Mutations in a minibinder directed at a BrnT family toxin

The target was a BrnT family toxin, a small protein from a bacterial toxin–antitoxin system. Its site combined a largely hydrophobic stretch of β-sheet with acidic loops and a neighbouring helix. The binder was an 85-residue minibinder. All structures and outcomes were computed from modelled complexes, and none was measured.

Target sequence: MLFEWDDKKNSSNLKKHQISFKQASQVFLDKDAIYIPDENHSENEERWLVLGKIENFTIIVVVFVDRSNKKEEKLRIISARKADKLEEKEYFQRLGKD

Starting binder sequence: MIKIDVFVDKGNLIVYVDDGVHDGWIMITPDGDVYLYVTAPSIYRLARKALLSLGIDKKPNYNLSFEEAGEQHRKIRRVVRRRRQ

In the starting model, Val38 in the binder's fourth strand formed a backbone hydrogen bond with target Tyr35. The binder's first helix faced target Tyr35, Trp48 and nearby glutamates, while its second lay against the target's sheet and helix. Each design was made by mutating the reference, meaning the best binder up to that point, and was compared with it.

1. R74S replaced an arginine in the binder's second helix that formed a salt bridge with target Glu90. The predicted effect was negative, and the starting binder remained the reference. The mutant could not be placed reliably on the target, so loss of the charge pair was only a plausible explanation.

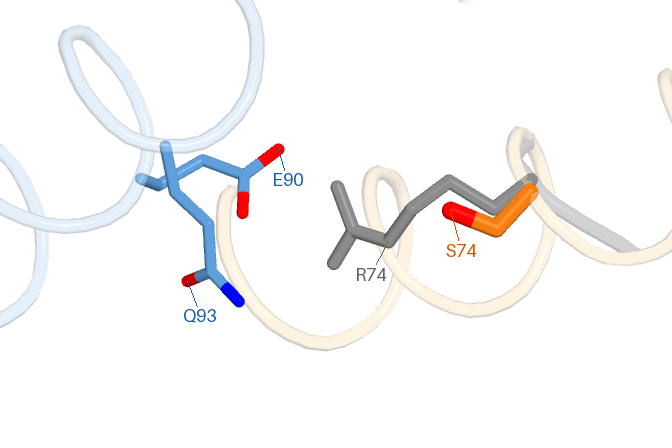
R74S is shown near target Glu90 and Gln93, with the old side chain gray, the new one orange and target residues blue. Here and below, any dashes link polar atoms that lie close in one sampled model; the description keeps to bonds found in a majority of the models.

2. L36I altered a fourth-strand leucine that rested against target Pro37 and Trp48. The design scored about level with the reference and was not kept. Ile36 touched the same two residues, and binder Asn63 gained a hydrogen bond to the target Pro37 backbone. Rearranging the same hydrophobic bulk apparently mattered little.

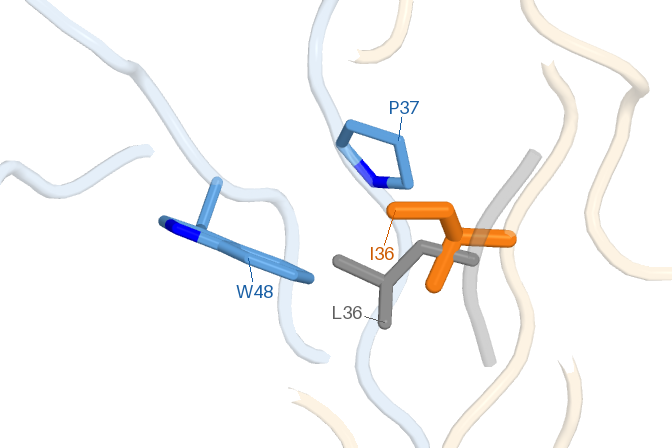
L36I is shown beside target Pro37 and Trp48.

3. L36A cut the same leucine, lying against target Pro37 and Trp48, back to a methyl group. The predicted effect was strongly positive, and this design became the reference. Ala36 retained only the Pro37 contact, and binder His22 lost contact with target Lys31. These losses did not explain the gain, although a smaller side chain may have let the strand settle with less crowding.

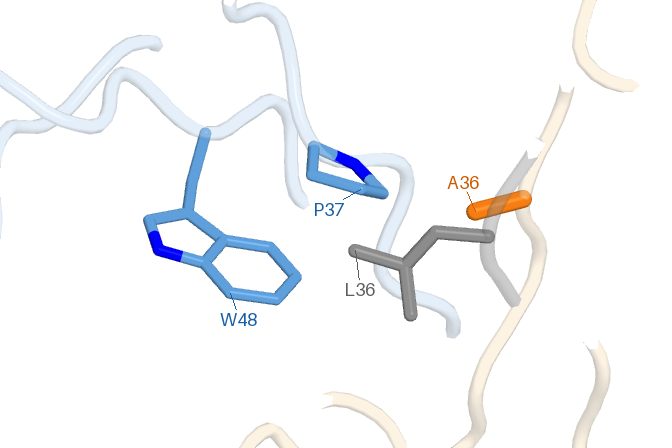
L36A is shown beside target Pro37 and Trp48.

4. K59P+F66W changed a loop lysine that grazed target Glu39 and a second-helix phenylalanine surrounded by target Ile34, Ile36, Leu49, Val50, Leu51, Val61 and Glu87. The pair scored far below the reference. Pro59 made no consistent contact, while Trp66 gained target Tyr35 and lost Val61. The larger ring, a stiffened loop or both could have been responsible.

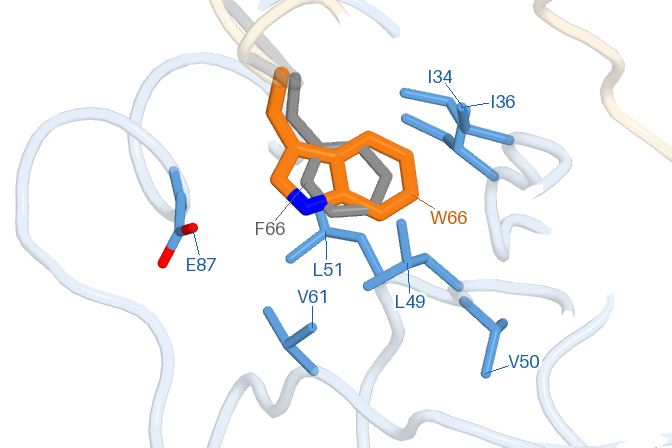
F66W is shown among target Ile34, Ile36, Leu49, Leu51 and Val61.

5. F66W alone enlarged the ring in that mostly hydrophobic target pocket. Its predicted effect was negative. Trp66 again traded target Val61 for Tyr35, suggesting that the indole fitted less deeply, and a new salt bridge from binder Arg45 to target Asp66 did not compensate. The larger drop in design 4 implied that K59P had carried an additional cost there.

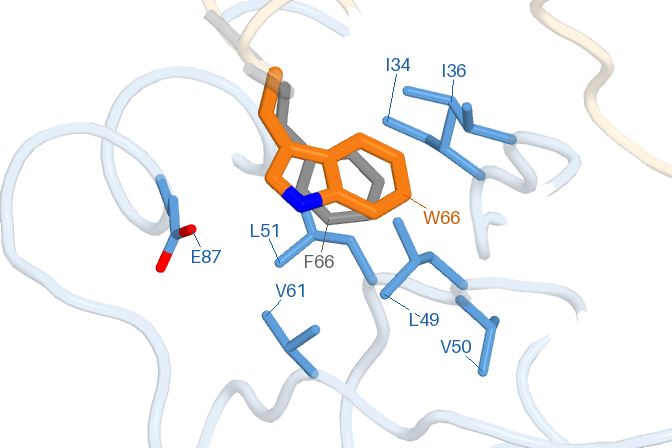
F66W is shown with target Leu49, Val50, Leu51, Val61 and Glu87.

6. Y62K+N63S changed two binder loop residues: Tyr62 had no stable target contact, and Asn63 hydrogen-bonded to target Asp38. The design scored above the reference, and both mutations were carried forward. Lys62 only brushed target Pro37, whereas Ser63 hydrogen-bonded to that residue's backbone and lay against target Asp38 and Glu39. A short hydroxyl side chain may have suited this close approach, but the two contributions were not separated.

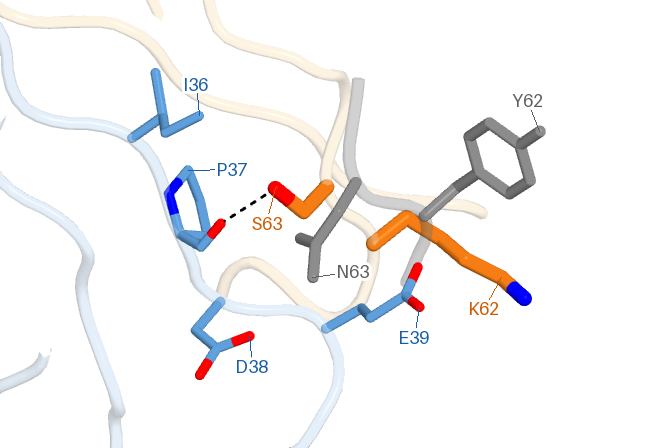
Y62K+N63S is shown along target Ile36, Pro37, Asp38 and Glu39.

7. V38F enlarged the strand residue that met target Tyr35 through both backbone and side chain. The predicted effect was neutral, and valine was retained. Phe38 preserved both interactions and also reached target Trp48. The backbone pairing, available to either residue, probably mattered more than the extra surface.

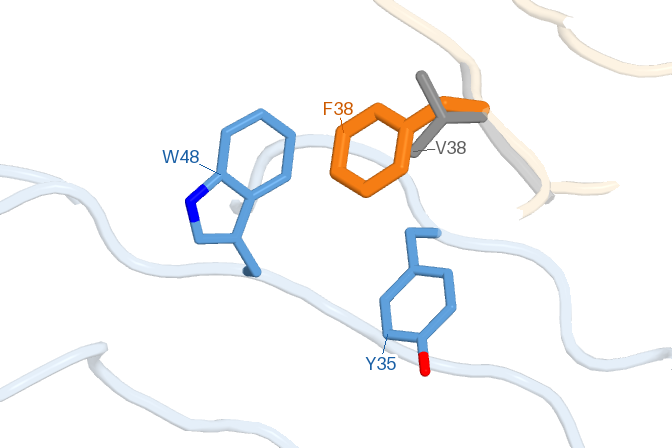
V38F is shown next to target Tyr35 and Trp48.

8. F66G removed the binder side chain from the pocket around target Ile36, Leu49 and Val61. This design fell far below the reference. No dependable binding arrangement emerged. An emptied hydrophobic pocket was the likely cause, perhaps compounded by glycine's tendency to destabilize helices.

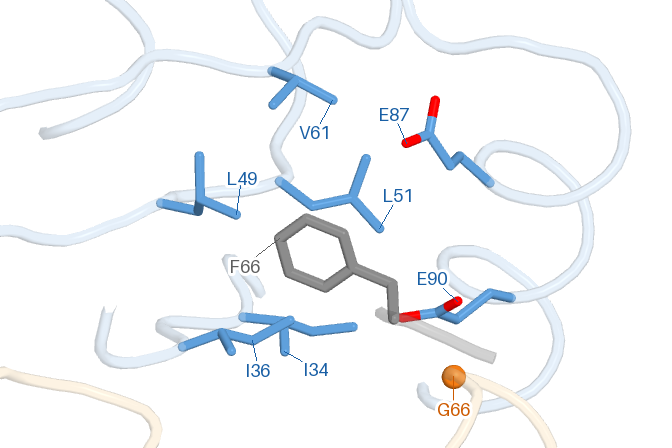
F66G is shown with target Ile34, Ile36, Leu49, Leu51 and Val61.

9. F66W replaced the same pocket phenylalanine, now in a binder carrying Y62K+N63S. The predicted effect was again negative. Trp66 touched target Glu90 but lost Val61, while binder Ser63 added a backbone hydrogen bond to target Glu39. The recurring loss of Val61 suggested a shape mismatch that the altered loop did not relieve.

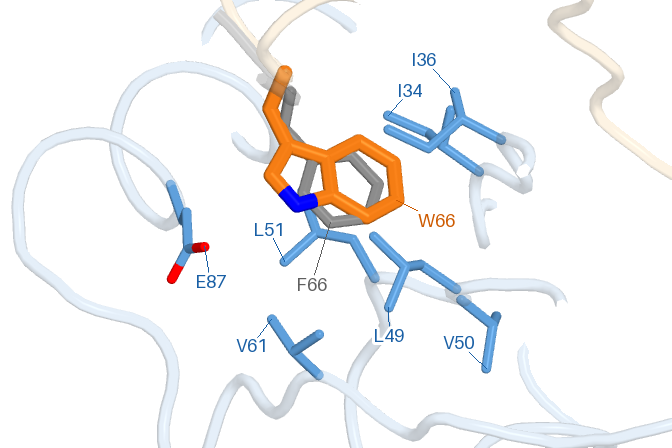
F66W is shown amid target Ile34, Ile36, Val61 and Glu87.

10. G70Y put an aromatic ring on a second-helix position that had only skimmed target Glu90. The design scored far below the reference. Tyr70 lay against target Glu90 and Arg94, but binder Arg74 lost its salt bridge to Glu90. Binder Thr39 and Phe66 also lost contact with target Arg94 and Val50, respectively. The added bulk probably disturbed the seating of the helix.

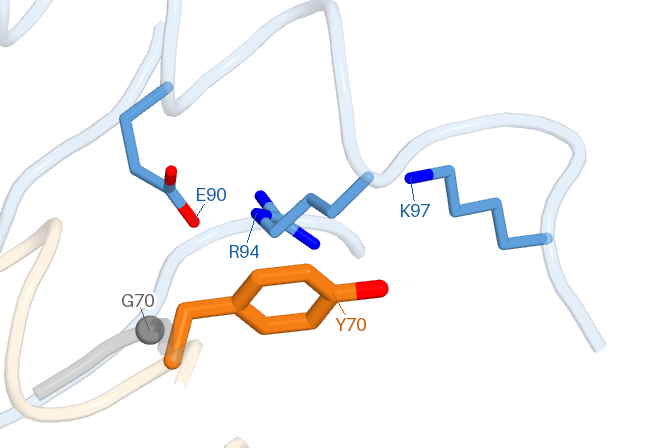
G70Y is shown facing target Glu90, Arg94 and Lys97.

11. P41T replaced a first-helix proline resting on target Tyr35. Predicted binding was essentially unchanged, and the mutation was not kept. Thr41 added target Trp48, and binder Arg45 formed salt bridges with target Glu46 and Asp66. Several other contacts disappeared, including the hydrogen bond from binder Tyr44 to Glu46, so gains and losses may have cancelled.

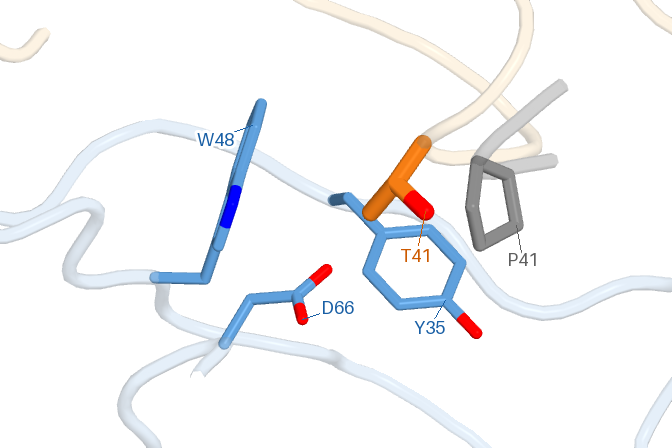
P41T is shown near target Tyr35, Trp48 and Asp66.

12. K62L+E67G changed the loop lysine at the edge of target Pro37 and a second-helix glutamate lying against target Leu86. Together they had a negative predicted effect. Leu62 took over the contact with target Glu39 from binder Ser63, while Gly67 lost Leu86 and merely grazed target Glu90. Lost packing and a more flexible helix were possible causes, though neither mutation was tested alone.

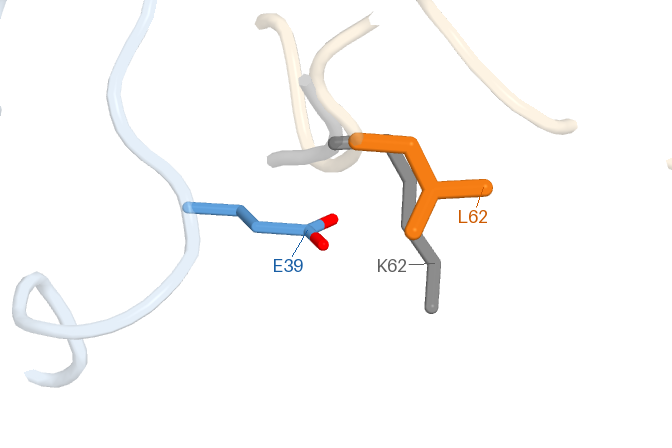
K62L is shown beside target Glu39.

13. S63R+R74L replaced the serine bonded to the target Pro37 backbone and the arginine paired with target Glu90, which also lay close to the positively charged target Lys97. The result ranked below the reference. Arg63 formed a salt bridge with target Asp38 and touched Ile36 and Leu49, but Leu74 found no lasting partner. The new contacts apparently did not make up for the two polar links removed.

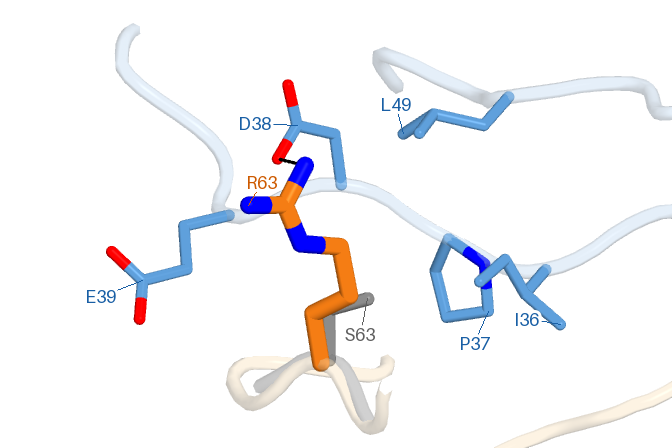
S63R is shown with target Ile36, Pro37, Asp38, Glu39 and Leu49.

14. P41L placed a longer hydrophobic side chain where proline contacted target Tyr35. The predicted effect was positive, making this design the reference. Leu41 spanned target Tyr35, Trp48 and Phe64, and binder Arg45 gained salt bridges with target Asp66 and Glu73. Threonine had reached Trp48 without benefit, so fuller nonpolar coverage of this aromatic patch probably contributed.

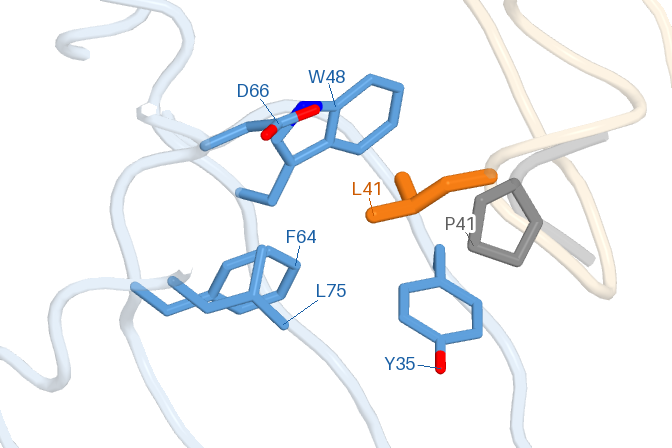
P41L is shown among target Tyr35, Trp48, Phe64, Asp66 and Leu75.

15. A40M+F66S altered a loop alanine in marginal contact with target Tyr35 and the phenylalanine filling the target's hydrophobic pocket. The combination scored below the reference. Met40 stayed peripheral, and Ser66 made only glancing contacts, although binder Ala69 now touched target Ile36. A small polar residue in a nonpolar pocket seemed the likelier cause, but it was not isolated.

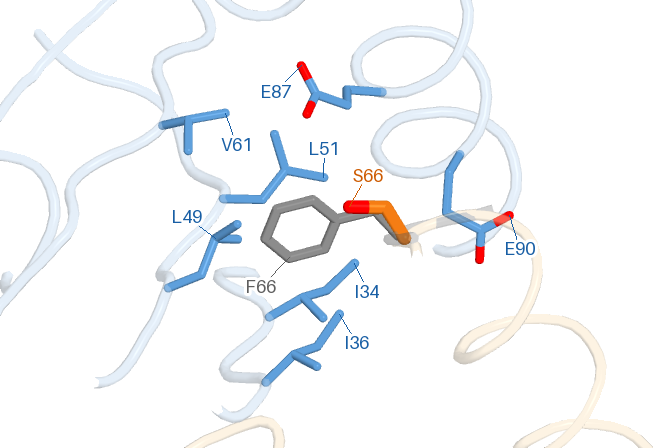
F66S is shown with target Ile36, Leu51, Glu87 and Glu90.

16. A40G+L41S shortened both the alanine near target Tyr35 and the leucine covering target Tyr35, Trp48 and Phe64. A large negative effect was predicted. Gly40 formed a backbone hydrogen bond with target Ala33, while Ser41 only brushed target Phe28, Lys31 and Tyr35. Binder His22 and Tyr37 gained hydrogen bonds, but binder Val38 lost its packing on Tyr35, and Arg45 its salt bridge to target Asp66. Reduced hydrophobic contact and a looser backbone may have let the binder shift.

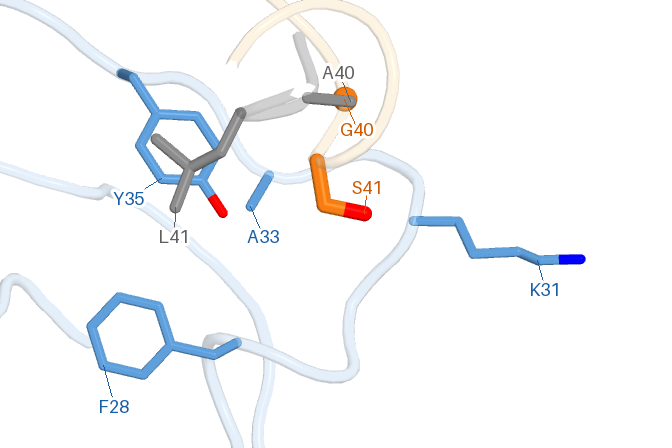
A40G+L41S is shown near target Phe28, Lys31, Ala33 and Tyr35, with the old binder superimposed on the new pose.

17. A40I added branched bulk to the alanine that lightly touched target Tyr35. The design was on a par with the reference and was not adopted. Ile40 made the same faint contact, suggesting that this side chain pointed largely away from the target.

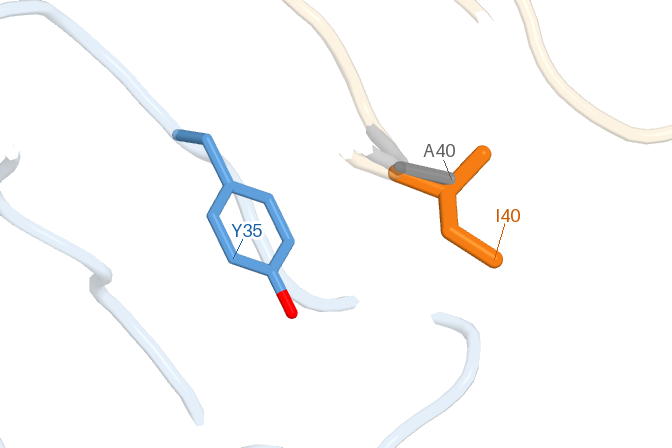
A40I is shown next to target Tyr35.

18. Y44F removed the hydroxyl from a first-helix tyrosine lying against target Trp48. No appreciable effect was predicted, and tyrosine stayed. Phe44 kept Trp48 and also touched target Glu46, so the ring appeared sufficient at this position.

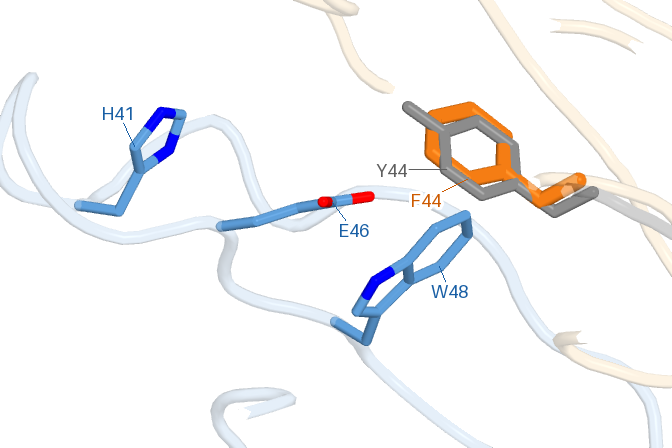
Y44F is shown with target His41, Glu46 and Trp48.

19. F66Q+G70K replaced the pocket phenylalanine and the glycine bordering target Glu90. The design scored far below the reference. Gln66 hydrogen-bonded to target Glu87 but kept only Ile36 among its hydrophobic partners, while Lys70 engaged target Gln93 and Arg94. Binder Glu67 lost target Leu86, and binder Arg74 lost its salt bridge to Glu90. An underfilled pocket and a displaced helix could both have contributed.

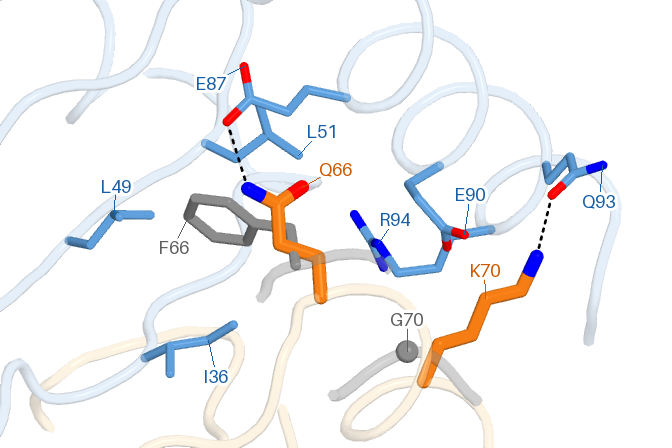
F66Q+G70K is shown with target Ile36, Glu87, Glu90, Gln93 and Arg94.

The best binder overall was design 14, which carried L36A+P41L+Y62K+N63S. It scored far above the starting binder, and its interface was predicted with confidence.

Final binder sequence: MIKIDVFVDKGNLIVYVDDGVHDGWIMITPDGDVYAYVTALSIYRLARKALLSLGIDKKPNKSLSFEEAGEQHRKIRRVVRRRRQ

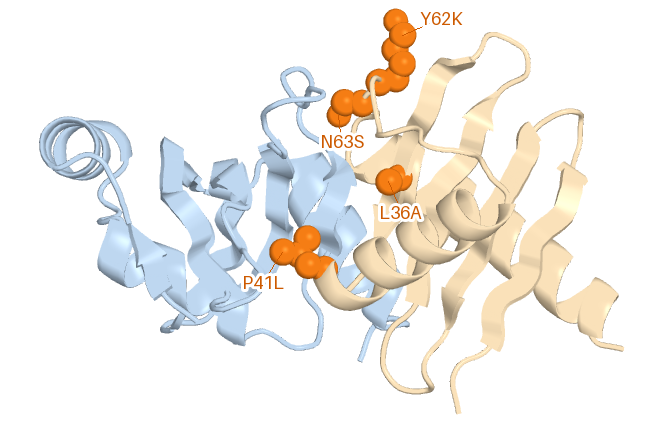
The final complex is shown with the target pale blue, the binder pale orange and the side chains that differ from the start as orange spheres.

Taken together, the predictions favored a binder that paired its strand with target Tyr35 through the backbone of position 38 and covered two hydrophobic surfaces. Phenylalanine at binder position 66 best suited the pocket containing target Ile34, Ile36, Leu49, Leu51 and Val61. Leucine at 41 best suited the aromatic patch of target Tyr35, Trp48 and Phe64. Small residues were preferred at two other binder positions, alanine at 36 and glycine at 70.

Around this core, the favored models placed binder Arg45 against target Asp66 and Glu73, binder Arg74 against target Glu90, and binder Glu67 against target Leu86. Binder Ser63, introduced together with Lys62, supplied a short polar link to the target Pro37 backbone. Phenylalanine at 38 or 44 and isoleucine at 40 were tolerated without benefit. The predictions argued against a larger, smaller or polar residue at 66, bulk at 70 and removal of Arg74. On the less direct evidence of paired mutations, they also disfavored proline at 59, glycine at 67, and glycine at 40 combined with serine at 41.